# Nanobody variants against thioredoxin

The target is thioredoxin from Eubacteriales: MSVRANKDTFESEINEAEKLVIADFYSDSCVPCKRMSPLLAETEEEDPEGIKLVKLNINFDGETAQKYNVTSVPTLVFFKDGAEKARLTGAVKKAQLTETINSID

The starting nanobody, numbered sequentially along its chain: QLQLVESGGGLVQAGGSMRLSCAASGSINSDSMGWHRQAPGKQRELVAAITAGFIYYDDSVKGRFTISRDNTKNTVYLQMNSLKVEDTAVYYCARIDIYGGRFRIYWGQGTQVTVSS

In silico complex, binder last:
């Protein structure tokens, strides 16, 4: 189950996880983001003990996105042990998402 | 170049009302507009935001503040009722534009709201 974060909770959601965190920066008006949503949910569901999906809506928390140098949506930032390990900008296919996850594990 | 100009701030007694305006130099139809505030010594916080299909309010202002927009004037409003001393802050209008997947945040210069007891 994905976690919706905001300015106050985002840092703790990524730092306190003992899993690979995929931070999904999106907006309500972003068509590619809407296409990415089921892919990301599927990915977390396939490995719920190893993957945590954290979602951040830039419509309400754009400053948080800028703090992490996110300037476009969709953007995925991969954290492990509180450190960024990878990022993907723009819509991606399942194969690319899987390849990126595997490169970290 | 997009510009945001806040107006309507000032001094008001607790329990009173005040309406803030944020005039944009371009269309506001498809973008996110919002009001943030920053009290002395505190971090800037989101107060209210409006998108094409969604309105958000911080819990501290629900039922007292109303965000709205007038697309013919390219203006976003914040109606503040039942004001409390704790609402004293500089209020900033913010806009998020998305073009080609890239987004940018624009900030106004701020307008002071002071609520006296």
């Amino acid at each position: 189950m994905s976690v919706r974060a905001n300015k106050d909770t985002f840092e703790s959601e990524i730092n306190e996880a003992e899993k690979l965190v995929i931070a999904d920066f999106y907006s309500d008006s972003c068509v590619p983001c809407k296409r990415m949503s089921p892919l990301l949910a599927e990915t977390e569901e396939e490995d719920p003990e190893g993957i945590k999906l954290v979602k951040l809506n830039i419509n309400f928390d754009g400053e948080t996105a800028q703090k992490y140098n996110v300037t476009s949506v969709p953007t995925l930032v991969f954290f492990k042990d509180g450190a960024e390990k990878a990022r993907l900008t723009g819509a991606v296919k399942k194969a690319q998402l899987t390849e990126t996850i595997n490169s970290i594990d | 170049q997009l510009q945001l100009v806040e107006s309507g701030g000032g001094l008001v007694q607790a329990g009173g009302s005040m309406r803030l305006s944020c005039a944009a130099s371009g269309s506001i139809n498809s973008d996110s507009m919002g009001w943030h505030r920053q009290a002395p010594g505190k971090q800037r916080e989101l107060v209210a935001a409006i998108t094409a299909g969604f309105i958000y309010y911080d819990d501290s202002v629900k039922g007292r503040f109303t965000i709205s927009r007038d697309n013919t004037k390219n203006t976003v409003y914040l109606q503040m009722n039942s004001l409390k001393v704790e609402d004293t802050a500089v209020y900033y209008c913010a806009r998020i534009d998305i073009y080609g997947g890239r987004f940018r945040i624009y900030w106004g210069q701020g307008t002071q709201v002071t609520v006296s007891s």

All structures and binding outcomes here are computed predictions, not measurements.

## I98L

What does I98L in the binder's CDR3 do? Predicted affinity is about the same, so the starting design remains the baseline. Isoleucine rests against target I58, whereas leucine reaches target C30 and V73, apparently an even trade of nonpolar contacts.

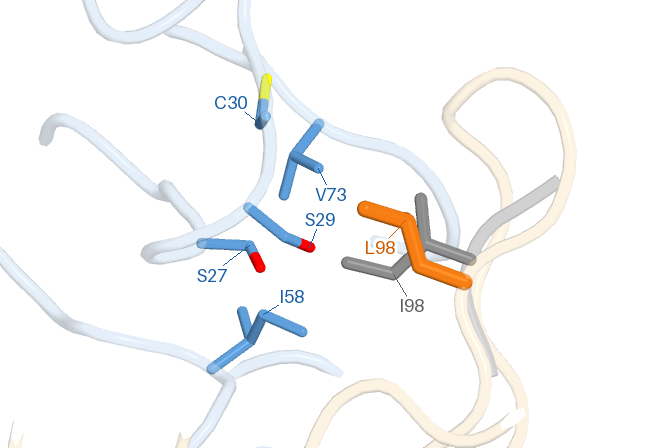
I98L near target C30, I58 and V73, with the old side chain gray, the new one orange and target residues blue. Dashes in these pictures mark polar contacts in a single prediction; some don't hold up in repeat predictions, and the text doesn't count them.

## G101L

How does G101L in CDR3 fare? It comes out far behind in the prediction and is dropped. Glycine forms a backbone hydrogen bond with target V73, while the variant has no reliable binding pose. The loop may need glycine's small size or flexibility.

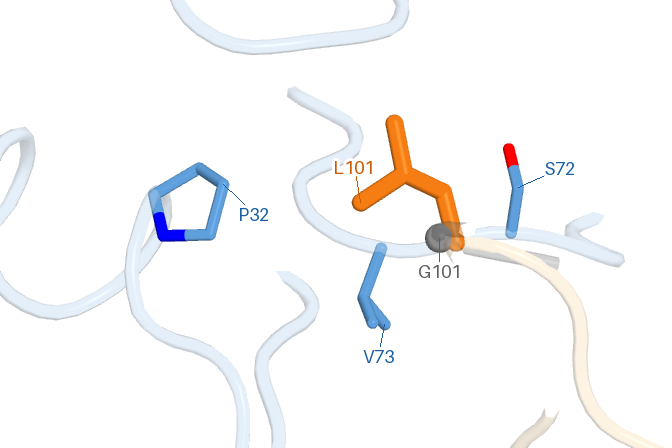
G101L beside target P32, S72 and V73.

## S32D/Y56F/I96P

What follows from S32D/Y56F/I96P, one mutation in each CDR? Predicted affinity is much lower, and the baseline stays. Originally, binder S32 hydrogen-bonds to the backbone of target N59, Y56 meets target F60, and I96 touches target I58 and N59. The variant cannot be placed with confidence. Proline may distort CDR3, but no mutation can be blamed individually.

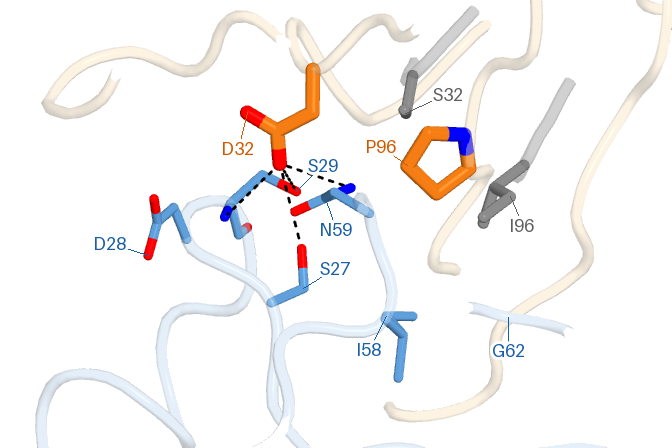
S32D and I96P near target D28, I58 and N59.

## A49W/F54I/I98W

Does A49W/F54I/I98W help or hurt? The variant falls far behind in the prediction and is set aside. In the baseline, binder A49 and F54 lie against target F60, and I98 against target I58. No dependable pose emerges afterward, perhaps because two tryptophans crowd the interface.

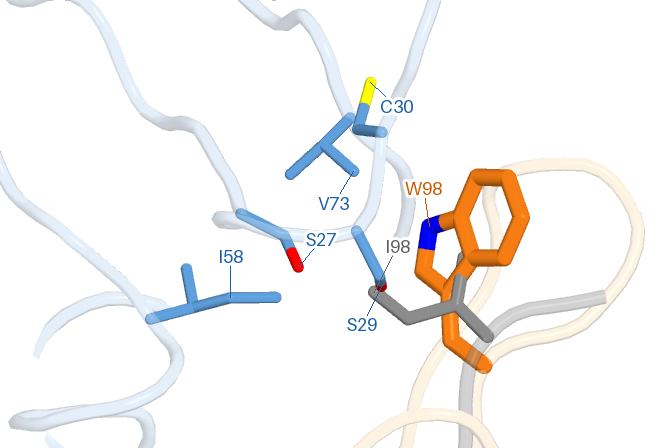
I98W near target C30, I58 and V73.

## A52I/I55T/I98L

What about A52I/I55T/I98L? Predicted affinity is essentially unchanged, and the baseline holds. CDR2 positions 52 and 55 make no lasting target contact before or after, and binder L98 again exchanges target I58 for C30 and V73.

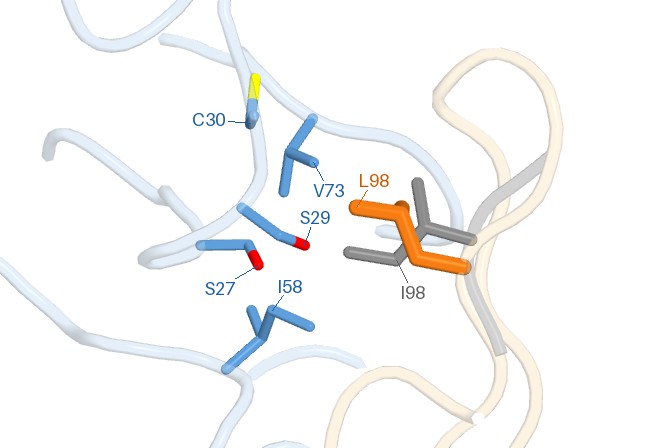
I98L among target S27, C30, I58 and V73.

## Y56R

Where does Y56R in CDR2 leave the design? Predicted affinity is higher, and this variant becomes the baseline. Arginine keeps tyrosine's contact with target F60. Elsewhere, hydrogen bonds appear from binder D31 to target S29 and N59, and from binder T51 to target D28. The benefit may therefore be indirect, through better seating of CDR1 and CDR2.

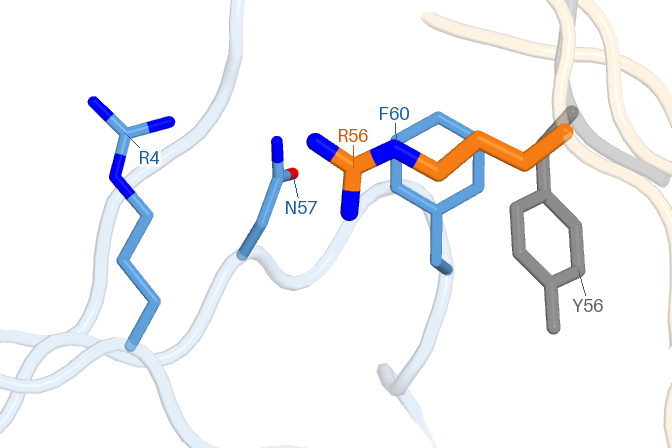
Y56R beside target R4, N57 and F60.

## G53A/I96L/R102F

How does G53A/I96L/R102F compare? It comes out ahead in the prediction, and all three mutations carry forward. Binder position 53 has no persistent contact either way, and L96 keeps target I58 but leaves N59. Binder F102 settles against target S72, where arginine only grazed T71 and S72.

Binder F103 also gains target Q66, D31 now bonds to target N59 through backbone, and T51 loses its bond to target D28. Closer CDR3 packing could explain the gain, but the credit cannot be divided.

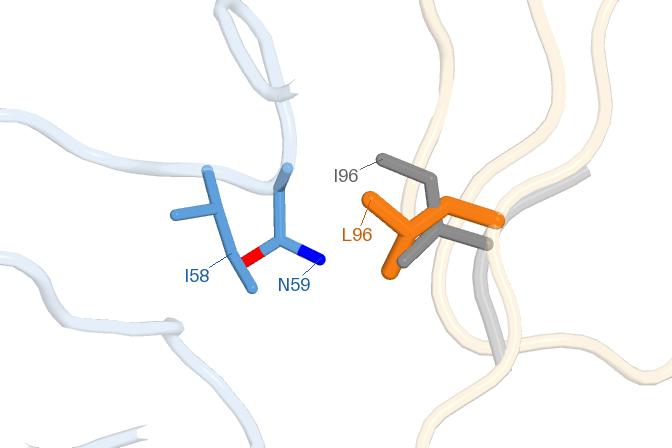
I96L beside target I58 and N59.

## S32N

What is the effect of S32N in CDR1? Predicted affinity is lower, so serine stays. Serine nestles against target N59 and bonds to its backbone. Asparagine hydrogen-bonds to target S29 and N59, but binder D31 loses its bonds to both. The larger side chain seems to compete with its neighbor.

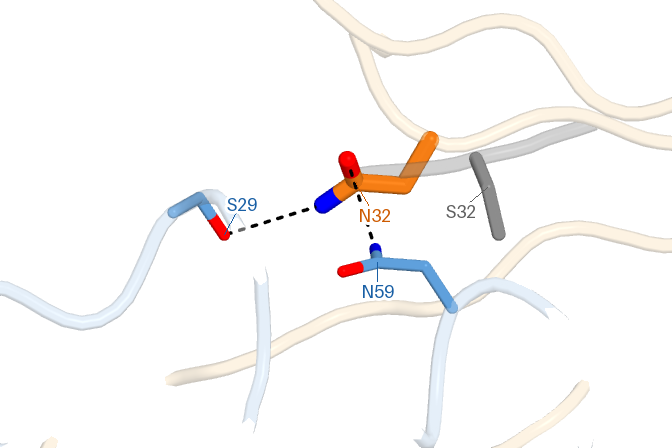
S32N beside target S29 and N59.

## F103Q

What happens with F103Q in CDR3? The variant lands far behind in the prediction and is discarded. Phenylalanine contacts target I58, Q66 and the loop from V70 to V73, pairing its backbone with that of target T71. With glutamine, no trustworthy pose is found. A polar amide is probably a poor substitute for a ring among these isoleucine and valine side chains.

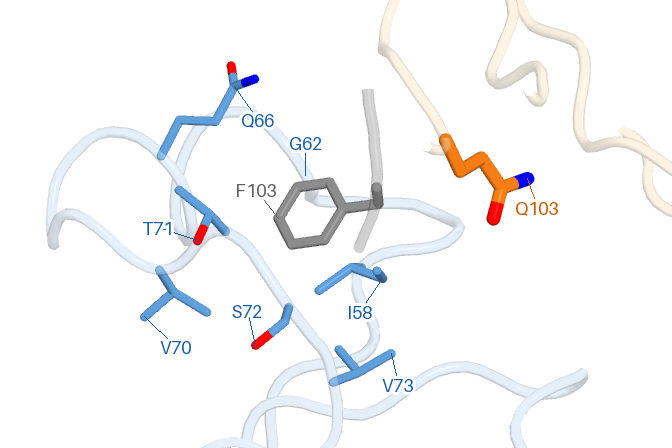
F103Q, laid onto the earlier design's pose, near target I58, Q66 and V70 to V73.

## D31E/F102N/F103N

How does D31E/F102N/F103N turn out? Predicted affinity is much lower, and none of the mutations is kept. In the baseline, binder D31 bonds to target S29 and N59, F102 touches target S72, and F103 spans the patch around target I58 and V70. The variant's placement is uncertain. Given F103Q, a polar residue at 103 may be enough to explain the drop.

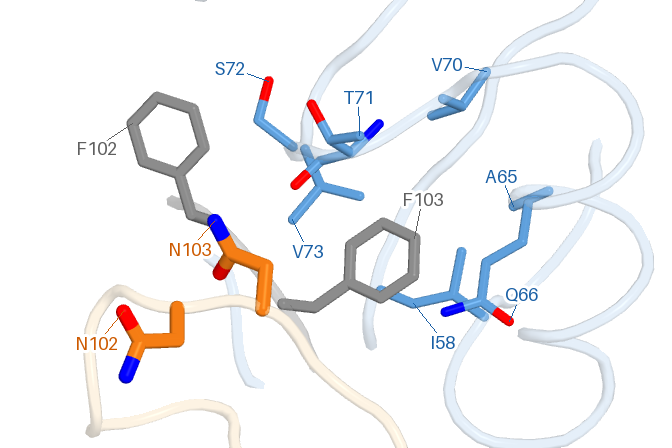
F103N and F102N, laid onto the earlier design's pose, near target I58, V70 and S72.

## L96W

Does L96W in CDR3 change the picture? It puts the variant far behind in the prediction, so leucine remains. Leucine sits against target I58, while tryptophan yields no convincing pose, suggesting too little room for its rings.

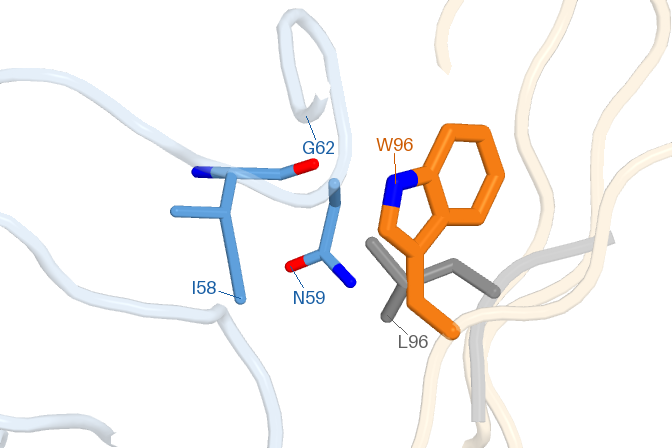
L96W near target I58, N59 and G62.

## I98F

What does I98F bring? Predicted affinity is lower, and the baseline stands. Binder I98 touches target V73 in this baseline, and phenylalanine adds target S27 and I58. However, hydrogen bonds vanish from binder D31 to target S29 and N59, and from binder Q43 to target K7. The ring may nudge the binder out of position.

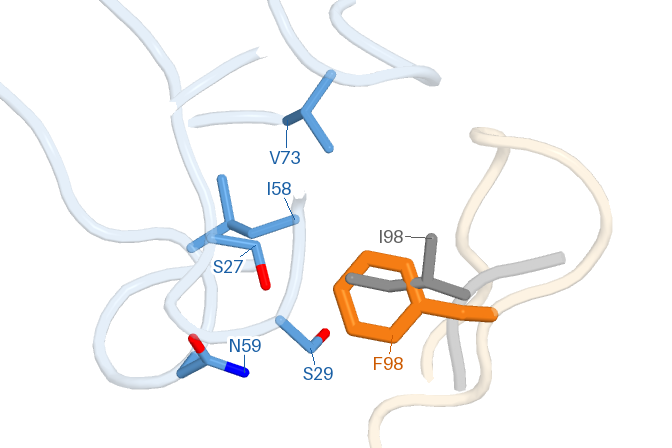
I98F among target S27, I58 and V73.

## F54Q

How does the design respond to F54Q in CDR2? Predicted affinity is much higher, making this the new baseline. Phenylalanine lay against target D28, whereas glutamine hydrogen-bonds to it and touches target F60. An amide likely suits that carboxylate better than a nonpolar ring does.

Hydrogen bonds also form from binder S32, R44 and T51 to target N59, K7 and D28, respectively. Binder D31 loses its backbone bond with target N59, and I98 leaves target V73.

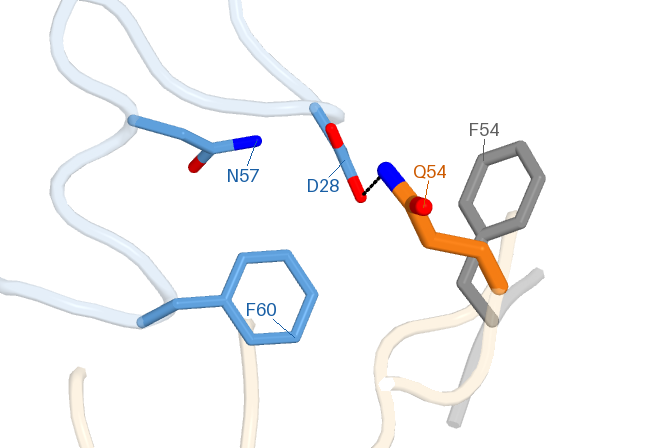
F54Q beside target D28, N57 and F60.

## T51Y/L96V/I105V

Where does T51Y/L96V/I105V rank? It comes out far behind in the prediction and is not kept. Binder Y51 still touches target D28, N59 and F60 but lacks threonine's hydrogen bond to D28. V96 only brushes target I58 and N59, while V105 retains target G62 and Q66.

Binder I98 and F103 gain contacts, but D31 and A53 lose target S29 and D28. Lost hydrogen bonds and looser packing at 96 could both contribute.

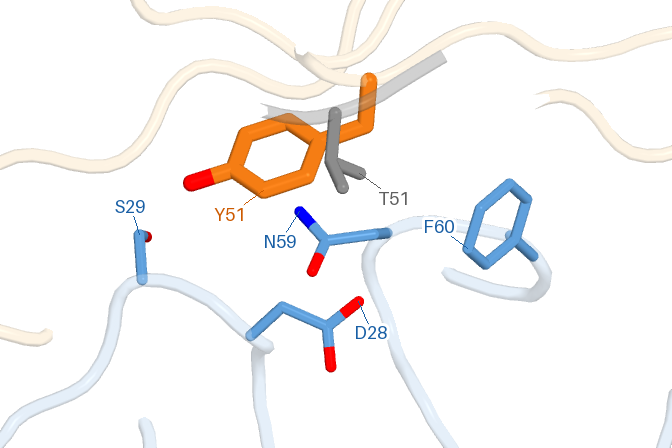
T51Y near target D28, N59 and F60.

## D31N/F103I/I105T

What comes of D31N/F103I/I105T? Predicted affinity is lower, leaving the baseline in place. Binder I103 preserves phenylalanine's contacts and, like I98, gains target V73. But N31 loses the bond to target S29, T105 leaves target G62 and Q66, and binder R44 loses its bond to target K7 and salt bridge with E63. The cost may thus lie outside position 103, though no variant isolates it.

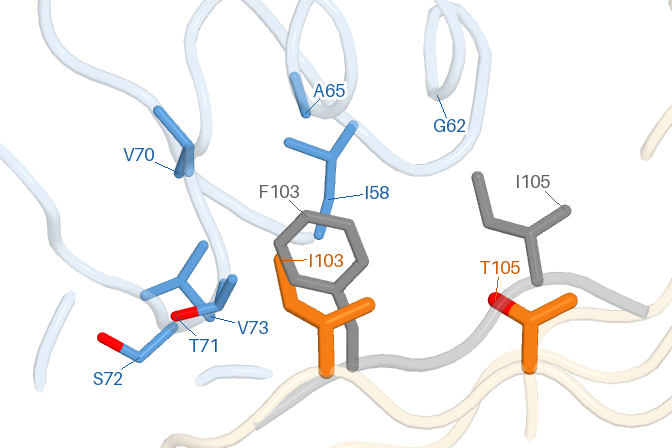
F103I and I105T near target I58, G62 and V70 to V73.

## R56D

What does R56D in CDR2 do? It finishes far behind in the prediction, so arginine stays. Arginine sits near the like-charged target R4, whereas aspartate forms a salt bridge with it, and both touch target F60. Binder F103 also gains target A65. These contacts do not explain the loss.

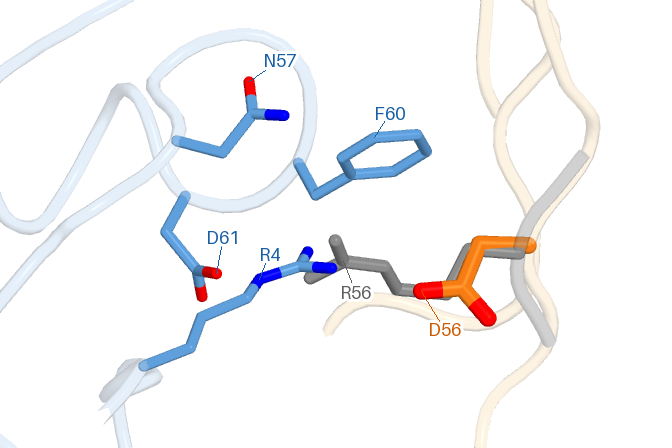
R56D beside target R4, N57 and F60.

## The resulting design

The best design carries G53A/F54Q/Y56R/I96L/R102F, and its predicted affinity is much higher than the start's.

Its sequence: QLQLVESGGGLVQAGGSMRLSCAASGSINSDSMGWHRQAPGKQRELVAAITAAQIRYDDSVKGRFTISRDNTKNTVYLQMNSLKVEDTAVYYCARLDIYGGFFRIYWGQGTQVTVSS

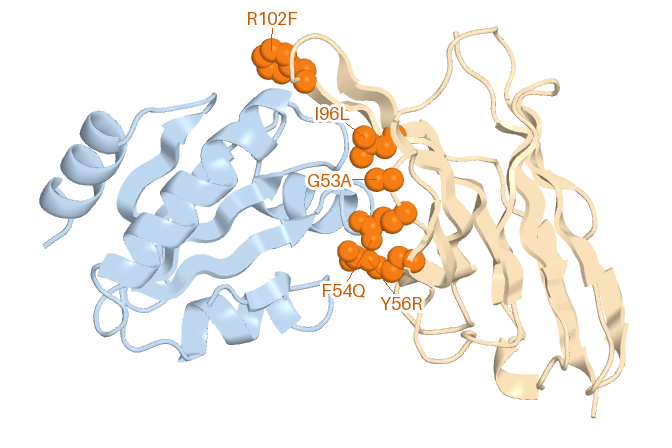
The final complex, with the target pale blue, the binder pale orange and side chains that differ from the start as orange spheres.

## What this target wants from a binder

The predictions favor hydrophobic CDR3 side chains against target I58 and the V70 to V73 loop: phenylalanine at 103 and medium aliphatic residues at 96 and 98, with glycine kept at 101. Along the target's helix, the favored design retains binder I105 and the salt bridge from R44 to target E63.

Facing target D28, S29 and N59, they favor hydrogen-bonding side chains: binder D31, S32, T51 and, most clearly, Q54. Beside target F60, arginine at 56 is preferred to tyrosine or aspartate.

They disfavor aromatic bulk at binder positions 96 and 98, leucine at 101, a polar amide at 103 and asparagine at 32. They also warn against judging a mutation by one new contact, since even an added salt bridge can accompany much lower predicted affinity.